Interviewer: This site combines a greasy patch of mostly small helical side chains, a rim of mixed charges and an arginine-rich tail. How does a binder cover the nonpolar surface while accommodating the charges? The target is a hemerythrin domain-containing protein from Polyangium.

Its sequence is: MDALDLLEQQHRDVCALLSRLVEASPVGAGSDEAFYAALRAVEAHVRVEEAYVYIACASRLGDDASVREAREEHTRILDAARVALAMSRTAPQFAAVIAALRERFEKHADVEEDVVFPKLKRSLTDEELDVLGEEIERSYNRLLAGADETRTSKTRPSEDASRAEPHMRRGVRRPAPRGAI

The starting minibinder, 94 residues long, is: MTKRYRVIVIAIFETPDGPVYMMEMGSVEVPEDEEVTPEEVAERYGPIDEDPNVVVLESYVYAGITDEEFAKLAVKAALRWLDLIDEYRERRAQ

In silico complex, binder last:
Amino acid sequence: MDALDLLEQQHRDVCALLSRLVEASPVGAGSDEAFYAALRAVEAHVRVEEAYVYIACASRLGDDASVREAREEHTRILDAARVALAMSRTAPQFAAVIAALRERFEKHADVEEDVVFPKLKRSLTDEELDVLGEEIERSYNRLLAGADETRTSKTRPSEDASRAEPHMRRGVRRPAPRGAI
Amino acid sequence: MTKRYRVIVIAIFETPDGPVYMMEMGSVEVPEDEEVTPEEVAERYGPIDEDPNVVVLESYVYAGITDEEFAKLAVKAALRWLDLIDEYRERRAQ
């Protein structure tokens, strides 16, 4: 399987893992293991794209603006994953946050498949794509096996402390009501 | 007799170690004979309104919506919340 077909399969697999978390919802029996496996898959996918896809793009395409913009979304995806890791799975907003991560990931995947991957495909031979695919698959599977660096998550800093506190507004920004009154 | 409004609030909680971005969900009950604007409902959302270290950035107020409709709106608010966190972190990285 060439690198691009493999990466498109990874896109579908990660989206499916995130969808299972959303469907498990607060009343479901979803496990902590499934939660961490899904977020590990998000991080592993981003890491192999950084190490192989975007390095190849820099080598073959130079400083392409659309490729650079797509790559910048990786930081935002990883930060969203860290927000999810910092919250309790029983928080009322948890399902919404996981769904938001999934939508952000899907949008990024669509941009890669529509813009980045076609550019890279035109700059590599079929043999180069096959070799790259083998490297990506090995690295991805190693990262999924749970190396310590993929588990260096931060403690869950804010959700429990901020829930207990009374609040006073300095100001209200724009409410955006729908269906109100 | 009251009406229940569903509320989503995005706020910053100021700490000595820097801002913490919060998204809170809850409800406000208003007497049925009282006419209110969405802005007035948001101003009455007490859990956040009473903390001097919290600055509300955005509020969303809904009446008469199903759980399914609210879940979709909560996803949109979560996306907005994540965007605000990204903007903050990008500013600090410059």
């Amino acid at each position: 399987m060439d690198a691009l077909d493999l990466l498109e399969q990874q896109h579908r697999d990660v989206c499916a893992l995130l969808s299972r978390l959303v469907e498990a919802s607060p009343v479901g029996a979803g496990s902590d293991e499934a939660f961490y496996a899904a977020l590990r898959a998000v991080e592993a996918h981003v890491r192999v794209e950084e190490a192989y896809v975007y390095i190849a793009c820099a080598s073959r395409l130079g400083d392409d603006a659309s490729v650079r913009e797509a790559r910048e979304e990786h930081t935002r995806i990883l930060d969203a994953a860290r927000v999810a890791l910092a919250m309790s799975r029983t928080a009322p907003q948890f399902a919404a946050v996981i769904a938001a991560l999934r939508e952000r990931f899907e949008k990024h995947a669509d941009v890669e498949e529509d813009v980045v991957f076609p550019k890279l495909k035109r700059s590599l031979t079929d043999e180069e794509l096959d070799v790259l695919g083998e490297e990506i698959e090995r690295s991805y599977n190693r990262l999924l096996a749970g190396a310590d660096e993929t588990r260096t998550s931060k403690t869950r800093p804010s959700e429990d402390a901020s829930r207990a506190e009374p609040h006073m507004r300095r100001g209200v920004r724009r409410p955006a009501p729908r269906g109100a009154i | 007799m009251t009406k229940r409004y569903r509320v989503i609030v995005i706020a910053i909680f100021e700490t000595p170690d820097g801002p913490v971005y919060m998204m809170e969900m809850g409800s406000v009950e208003v007497p049925e004979d009282e006419e209110v604007t969405p802005e007035e409902v948001a101003e009455r959302y007490g859990p956040i309104d009473e903390d001097p270290n919290v600055v509300v950035l955005e509020s969303y107020v809904y009446a008469g919506i199903t759980d399914e409709e609210f879940a979709k709106l909560a996803v949109k608010a979560a996306l907005r919340w994540l965007d605000l966190i990204d903007e903050y972190r990008e500013r600090r990285a410059q």

Designer: It lays its second helix against the target's helices, while its strands and a loop reach the edge of the patch and the tail. All structures and binding outcomes here are computed, and would take experiments to confirm.

Interviewer: The first trial is E39V, in the binder's first helix. What happens?

Designer: Predicted binding is about the same. Neither glutamate nor valine keeps a steady contact with the target, so although the pose shifts, this charge seems to matter little. The start remains the working design.

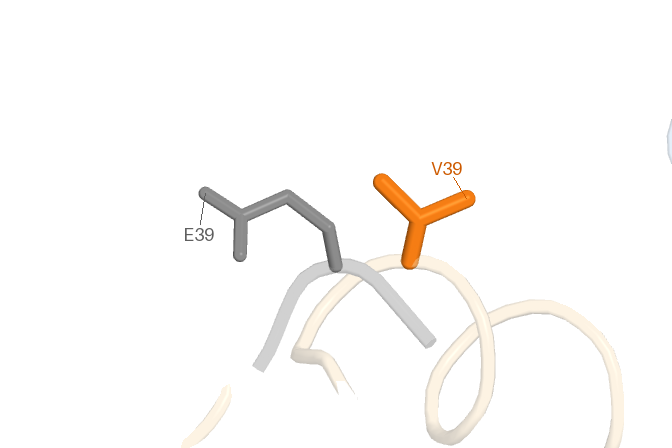
E39V, with the old side chain in gray laid onto the new pose and the new one in orange; target residues, otherwise blue, are too distant to appear. The close-ups each come from a single predicted structure, whose polar contacts are dashed; only those that persist from model to model count as bonds in the text.

Interviewer: What about D83Q, in the second helix?

Designer: A large predicted loss. The binder's Asp83 forms a salt bridge with the target's Arg104, and with glutamine the model cannot place the binder reliably. Glutamine can hydrogen bond but is neutral, which suggests that the negative charge is what counts.

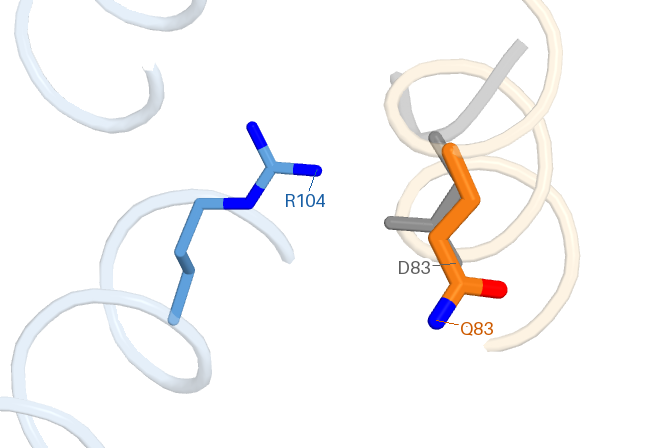
D83Q laid onto the earlier pose, with target Arg104.

Interviewer: And M25A, on the second strand?

Designer: That is far less likely to bind, by the model. Met25 rests against the target's Pro92 and Gln93, whereas the alanine variant has no dependable pose. A lone methyl group probably cannot span the gap that methionine fills.

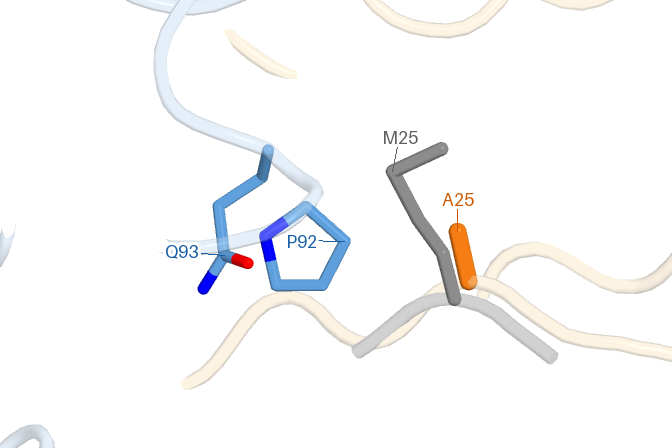
M25A laid onto the earlier pose, with target Pro92 and Gln93.

Interviewer: How does L73Y fare, in the second helix?

Designer: The prediction is essentially unchanged. Belonging to the binding helix does not put every residue in the interface, and neither leucine nor tyrosine engages the target steadily here. Leu73 stays.

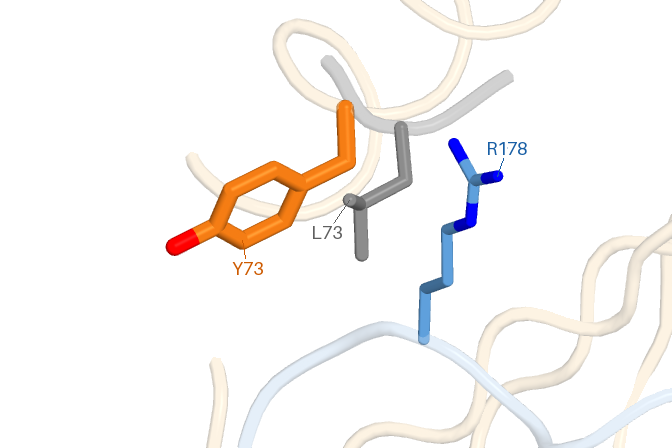
L73Y, shown with target Arg178.

Interviewer: What does M23Q do on the second strand?

Designer: It brings a large predicted loss. Met23 lies against the target's Gln93 and makes a backbone hydrogen bond to it, while the variant has no convincing placement. Glutamine has similar reach and the same backbone, so its polar tip may be what suits this spot poorly.

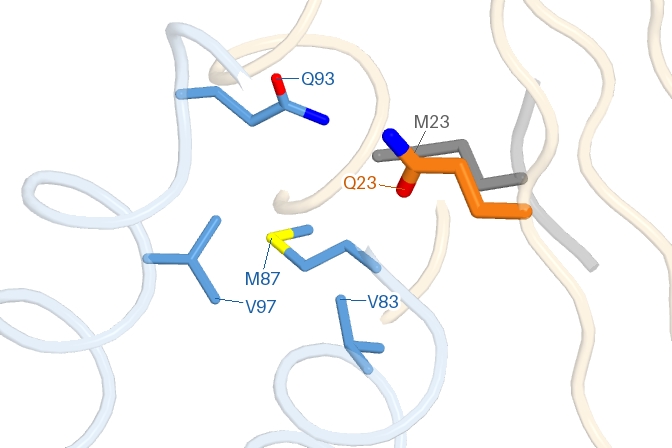
M23Q among target Val83, Met87, Gln93 and Val97.

Interviewer: The next trial combines Y45D in the first helix, D51M in a loop and A74L in the second helix. The result?

Designer: By the model, binding becomes much less likely. Beforehand, Tyr45 has no steady target contact, Asp51 grazes the target's His167 and Arg169, and Ala74 grazes its Ala96. Afterwards no reliable complex emerges. Leucine might crowd the helices, or losing tyrosine might unsettle the binder's fold, but the changes cannot be judged separately.

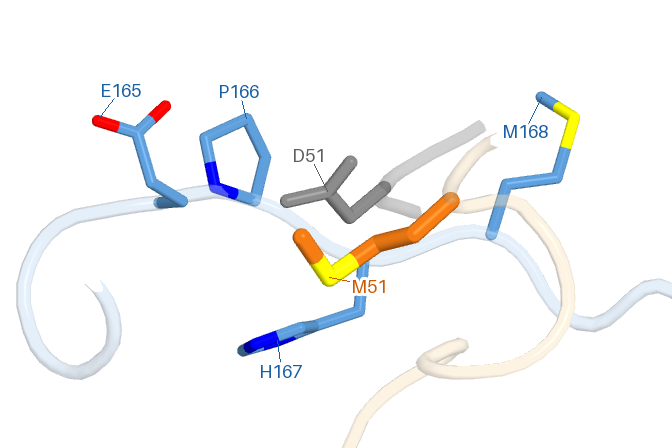
D51M laid onto the earlier pose, with target Glu165, Pro166, His167 and Met168.

Interviewer: Back on the second strand, what about M23V?

Designer: The predicted loss is large. Methionine's contacts with the target's Gln93 give way to an uncertain pose. Valine is nonpolar but short and branched, so together with the glutamine result, this suggests the position needs both reach and nonpolar character. The working design is still the start.

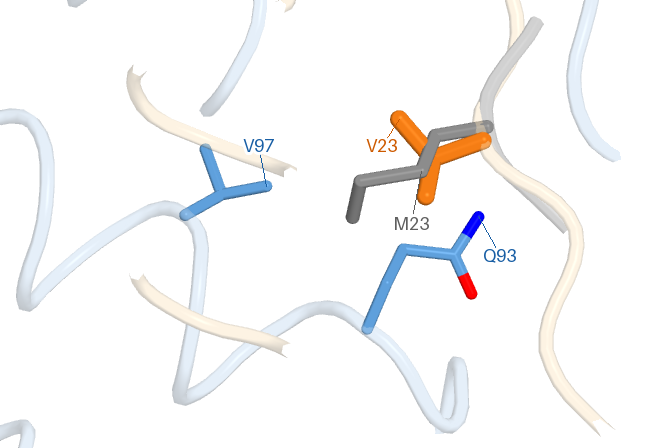
M23V laid onto the earlier pose, with target Gln93 and Val97.

Interviewer: F13Y adds a hydroxyl on the first strand. What follows?

Designer: A predicted gain, and this becomes the working design. Phe13 has no steady target contact, and Tyr13 only brushes the target's Arg163, but the pose shifts. The binder's Asp49 gains a salt bridge to target Arg174, its Ser59 a backbone hydrogen bond with target Arg178, and its Val61 a contact with target Ile181. The gain may come from this new fit with the tail, though the hydroxyl's own contact does not explain it.

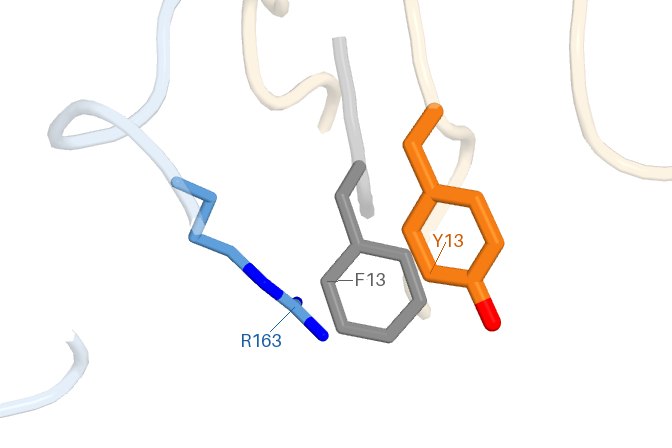
F13Y, shown with target Arg163.

Interviewer: And Y88N, toward the end of the second helix?

Designer: It comes out level in the prediction, so Tyr88 stays. Neither residue holds on to the target. As the pose shifts, the binder's Ala42 replaces its Pro38 against target Pro177, its Tyr5 leaves target Ile181, and its Asp49 loses the salt bridge. Those particular tail contacts appear dispensable.

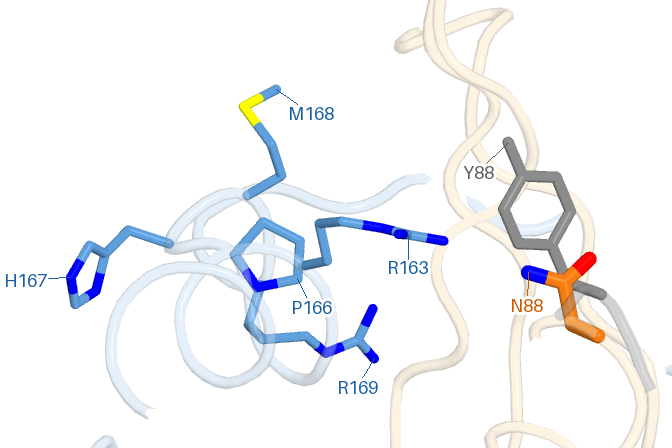
Y88N, with target Arg163 and Pro166 through Arg169.

Interviewer: What comes of L82F, in the same helix?

Designer: A large predicted gain, which is carried forward. Leu82 touches the target's Ala80, Val83 and Arg104, with a backbone hydrogen bond to that arginine. Phe82 lacks the bond but keeps the packing and extends it to the target's Val97, Ala100 and Leu101. The broad ring probably fills the space among these nonpolar residues more completely. Nearby, binder Val75 gains contact with target Ala100, while binder Ala78 leaves target Ala96.

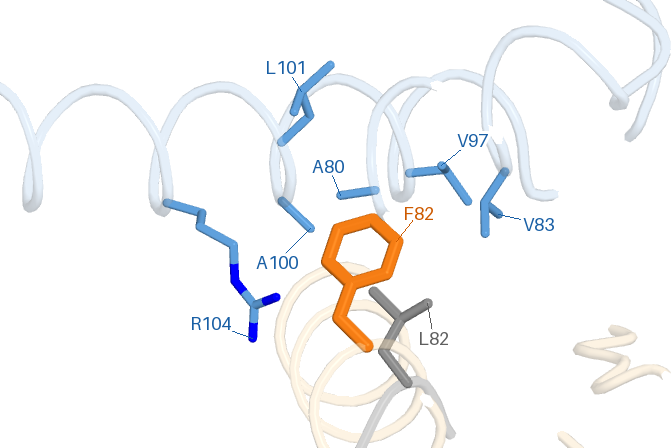
L82F among target Ala80, Val83, Val97, Ala100, Leu101 and Arg104.

Interviewer: How about I48V, in the loop after the first helix?

Designer: The model finds binding about as likely as before. Ile48 leans on the target's Arg174, and the shorter valine has no steady partner, so that contact seems to contribute little. The working design keeps isoleucine.

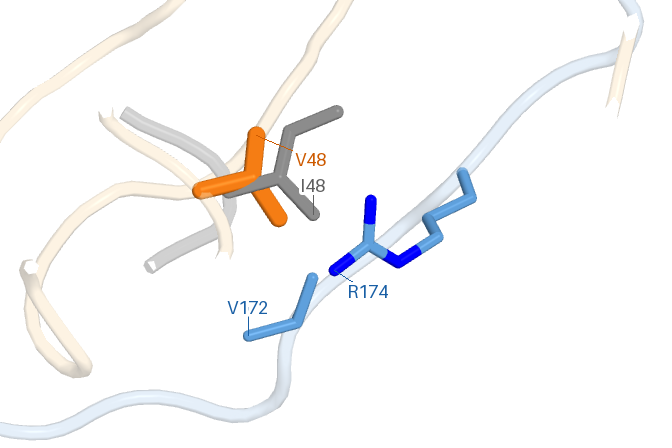
I48V, with target Val172 and Arg174.

Interviewer: Now P47G in that loop, L57G on the third strand and R89N in the second helix come together. How do they do?

Designer: The design is more likely to bind, by the model, and all three changes are kept. Arg89 forms a salt bridge with the target's Asp79 but also sits near the target's Arg82, a like charge. Asn89 hydrogen bonds to Asp79 without that repulsion. Gly47 skims target Arg169, where proline had no steady contact, and position 57 trades a faint touch on target Pro175 for one on Arg174.

The pose also moves. The binder's Tyr13 and Tyr21 settle against target Arg169 and Val83 respectively, while its Pro38 leaves target Pro177 and its Glu58 and Ser59 lose their bonds to target Arg178. Relief of repulsion and added backbone freedom are both plausible causes, but neither is isolated.

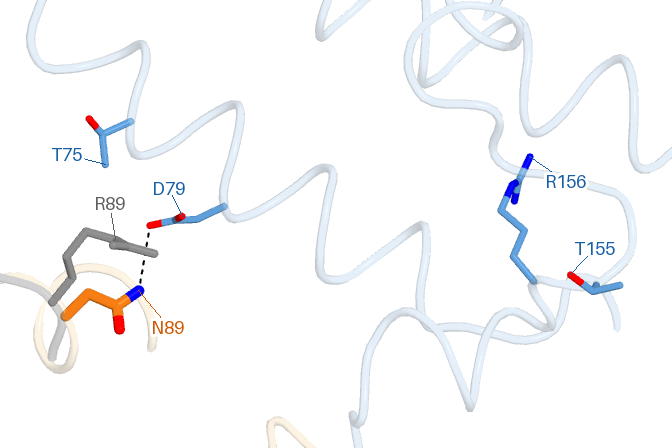
R89N, with target Thr75, Asp79, Thr155 and Arg156.

Interviewer: What about D49T in the loop, with F82V and N89A in the second helix?

Designer: Together they give a large predicted loss, with no trustworthy pose. In the working design, Asp49 bonds backbone to backbone with target Gly171, Phe82 covers the nonpolar patch, and Asn89 hydrogen bonds to target Asp79. Valine would fill less space, and alanine cannot make that side-chain bond. The earlier L82F result makes the missing ring a suspect, but this trial cannot assign the blame.

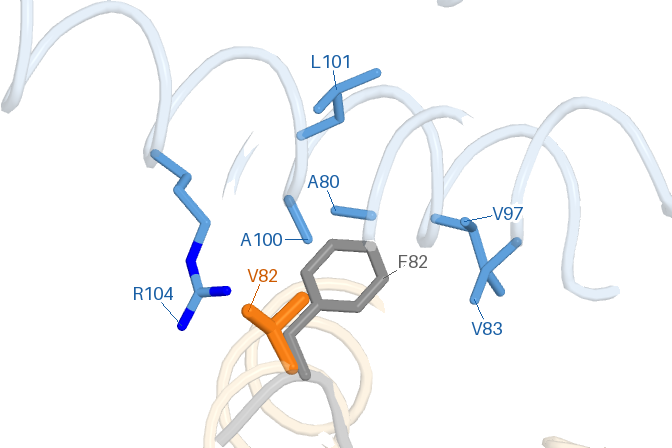
F82V laid onto the earlier pose, with target Ala80, Val83, Val97, Ala100, Leu101 and Arg104.

Interviewer: S59E puts a charge on the third strand. What is the effect?

Designer: There is no appreciable predicted change. Ser59 lightly touches the target's Ala176 and Pro177, and glutamate extends that light touch to Arg174 and Pro175 without forming a salt bridge. The binder's Tyr13 gains packing and a hydrogen bond with target Arg170, and its Asp51 meets target Gly171, yet these additions bring no evident benefit. Ser59 stays.

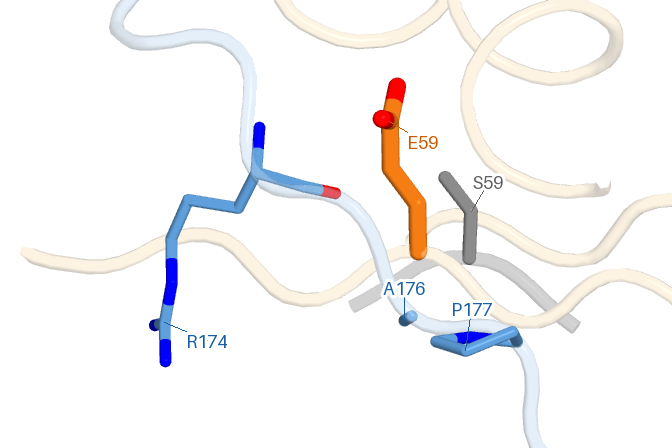
S59E, with target Arg174, Ala176 and Pro177.

Interviewer: And S59T at the same position?

Designer: Predicted binding holds steady, and serine is retained. The pose shifts, moving the glancing contact from the target's Ala176 and Pro177 to its Arg173, Arg174 and Pro175. Serine, glutamate and threonine fare alike, as one might expect at the fringe of an interface.

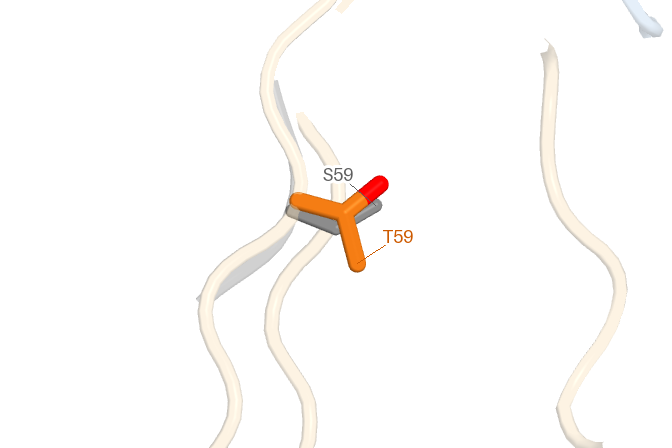
S59T, with the old binder laid onto the new pose and no target residue near enough to draw.

Interviewer: What does E43D do in the first helix?

Designer: It gives neither a predicted gain nor a loss, so Glu43 stays. Glutamate has no steady target contact. In a shifted pose, aspartate just reaches the target's Arg169, while the binder's Tyr13 stops resting on that arginine.

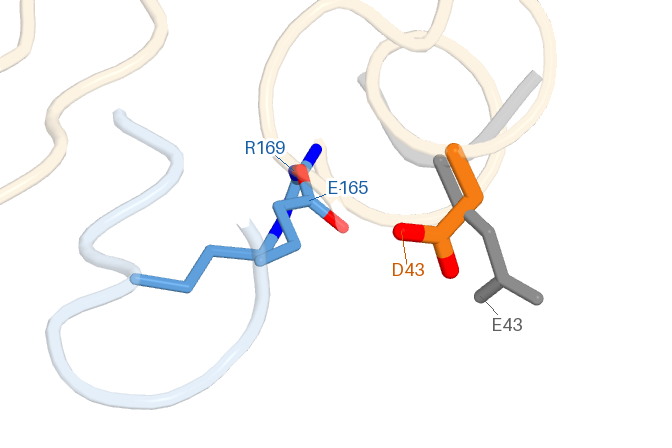
E43D, with the old binder laid onto the new pose beside target Glu165 and Arg169.

Interviewer: Where does that leave the design?

Designer: The best overall carries F13Y, P47G, L57G, L82F and R89N. By the model, it is far more likely to bind than the start, and its interface is predicted with confidence.

Its sequence is: MTKRYRVIVIAIYETPDGPVYMMEMGSVEVPEDEEVTPEEVAERYGGIDEDPNVVVGESYVYAGITDEEFAKLAVKAALRWFDLIDEYNERRAQ

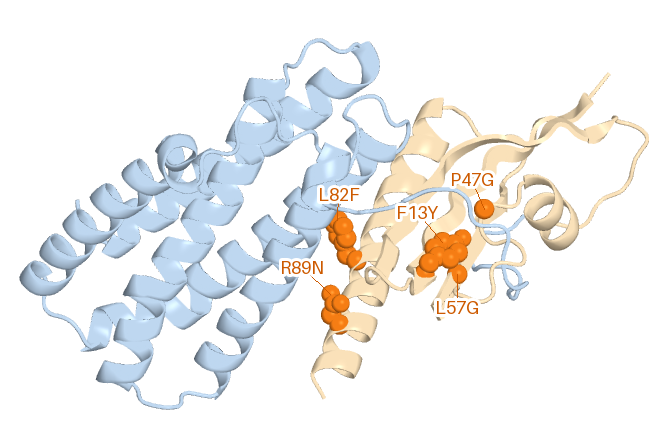
The final complex, with the target in pale blue, the binder in pale orange and side chains that differ from the start as orange spheres.

Interviewer: So what does this target want from a binder?

Designer: The predictions favor a nonpolar helix face with a large aromatic side chain at binder position 82, flanked by Val75, Ala78, Leu79 and Trp81. At the rim, they favor a negative charge at binder position 83, facing target Arg104. The binder's Asp86 and Glu90 also pair with target Arg104 and Arg76 respectively, though neither is varied. A neutral hydrogen bonding residue at binder position 89 looks suitable beside target Asp79, with evidence only from combined changes.

On the second strand, the predictions favor long, nonpolar methionines at 23 and 25, against the target's Pro92 and Gln93 region. They also prefer tyrosine to phenylalanine at binder position 13, near the tail. Binder residues 48 to 51 hold that tail through backbone hydrogen bonds, but tail contacts often rearrange without altering the outcome, so an extra one is weak evidence of progress. What the predictions advise against is neutralizing Asp83, shortening either methionine, making position 23 polar and, probably, shrinking Phe82.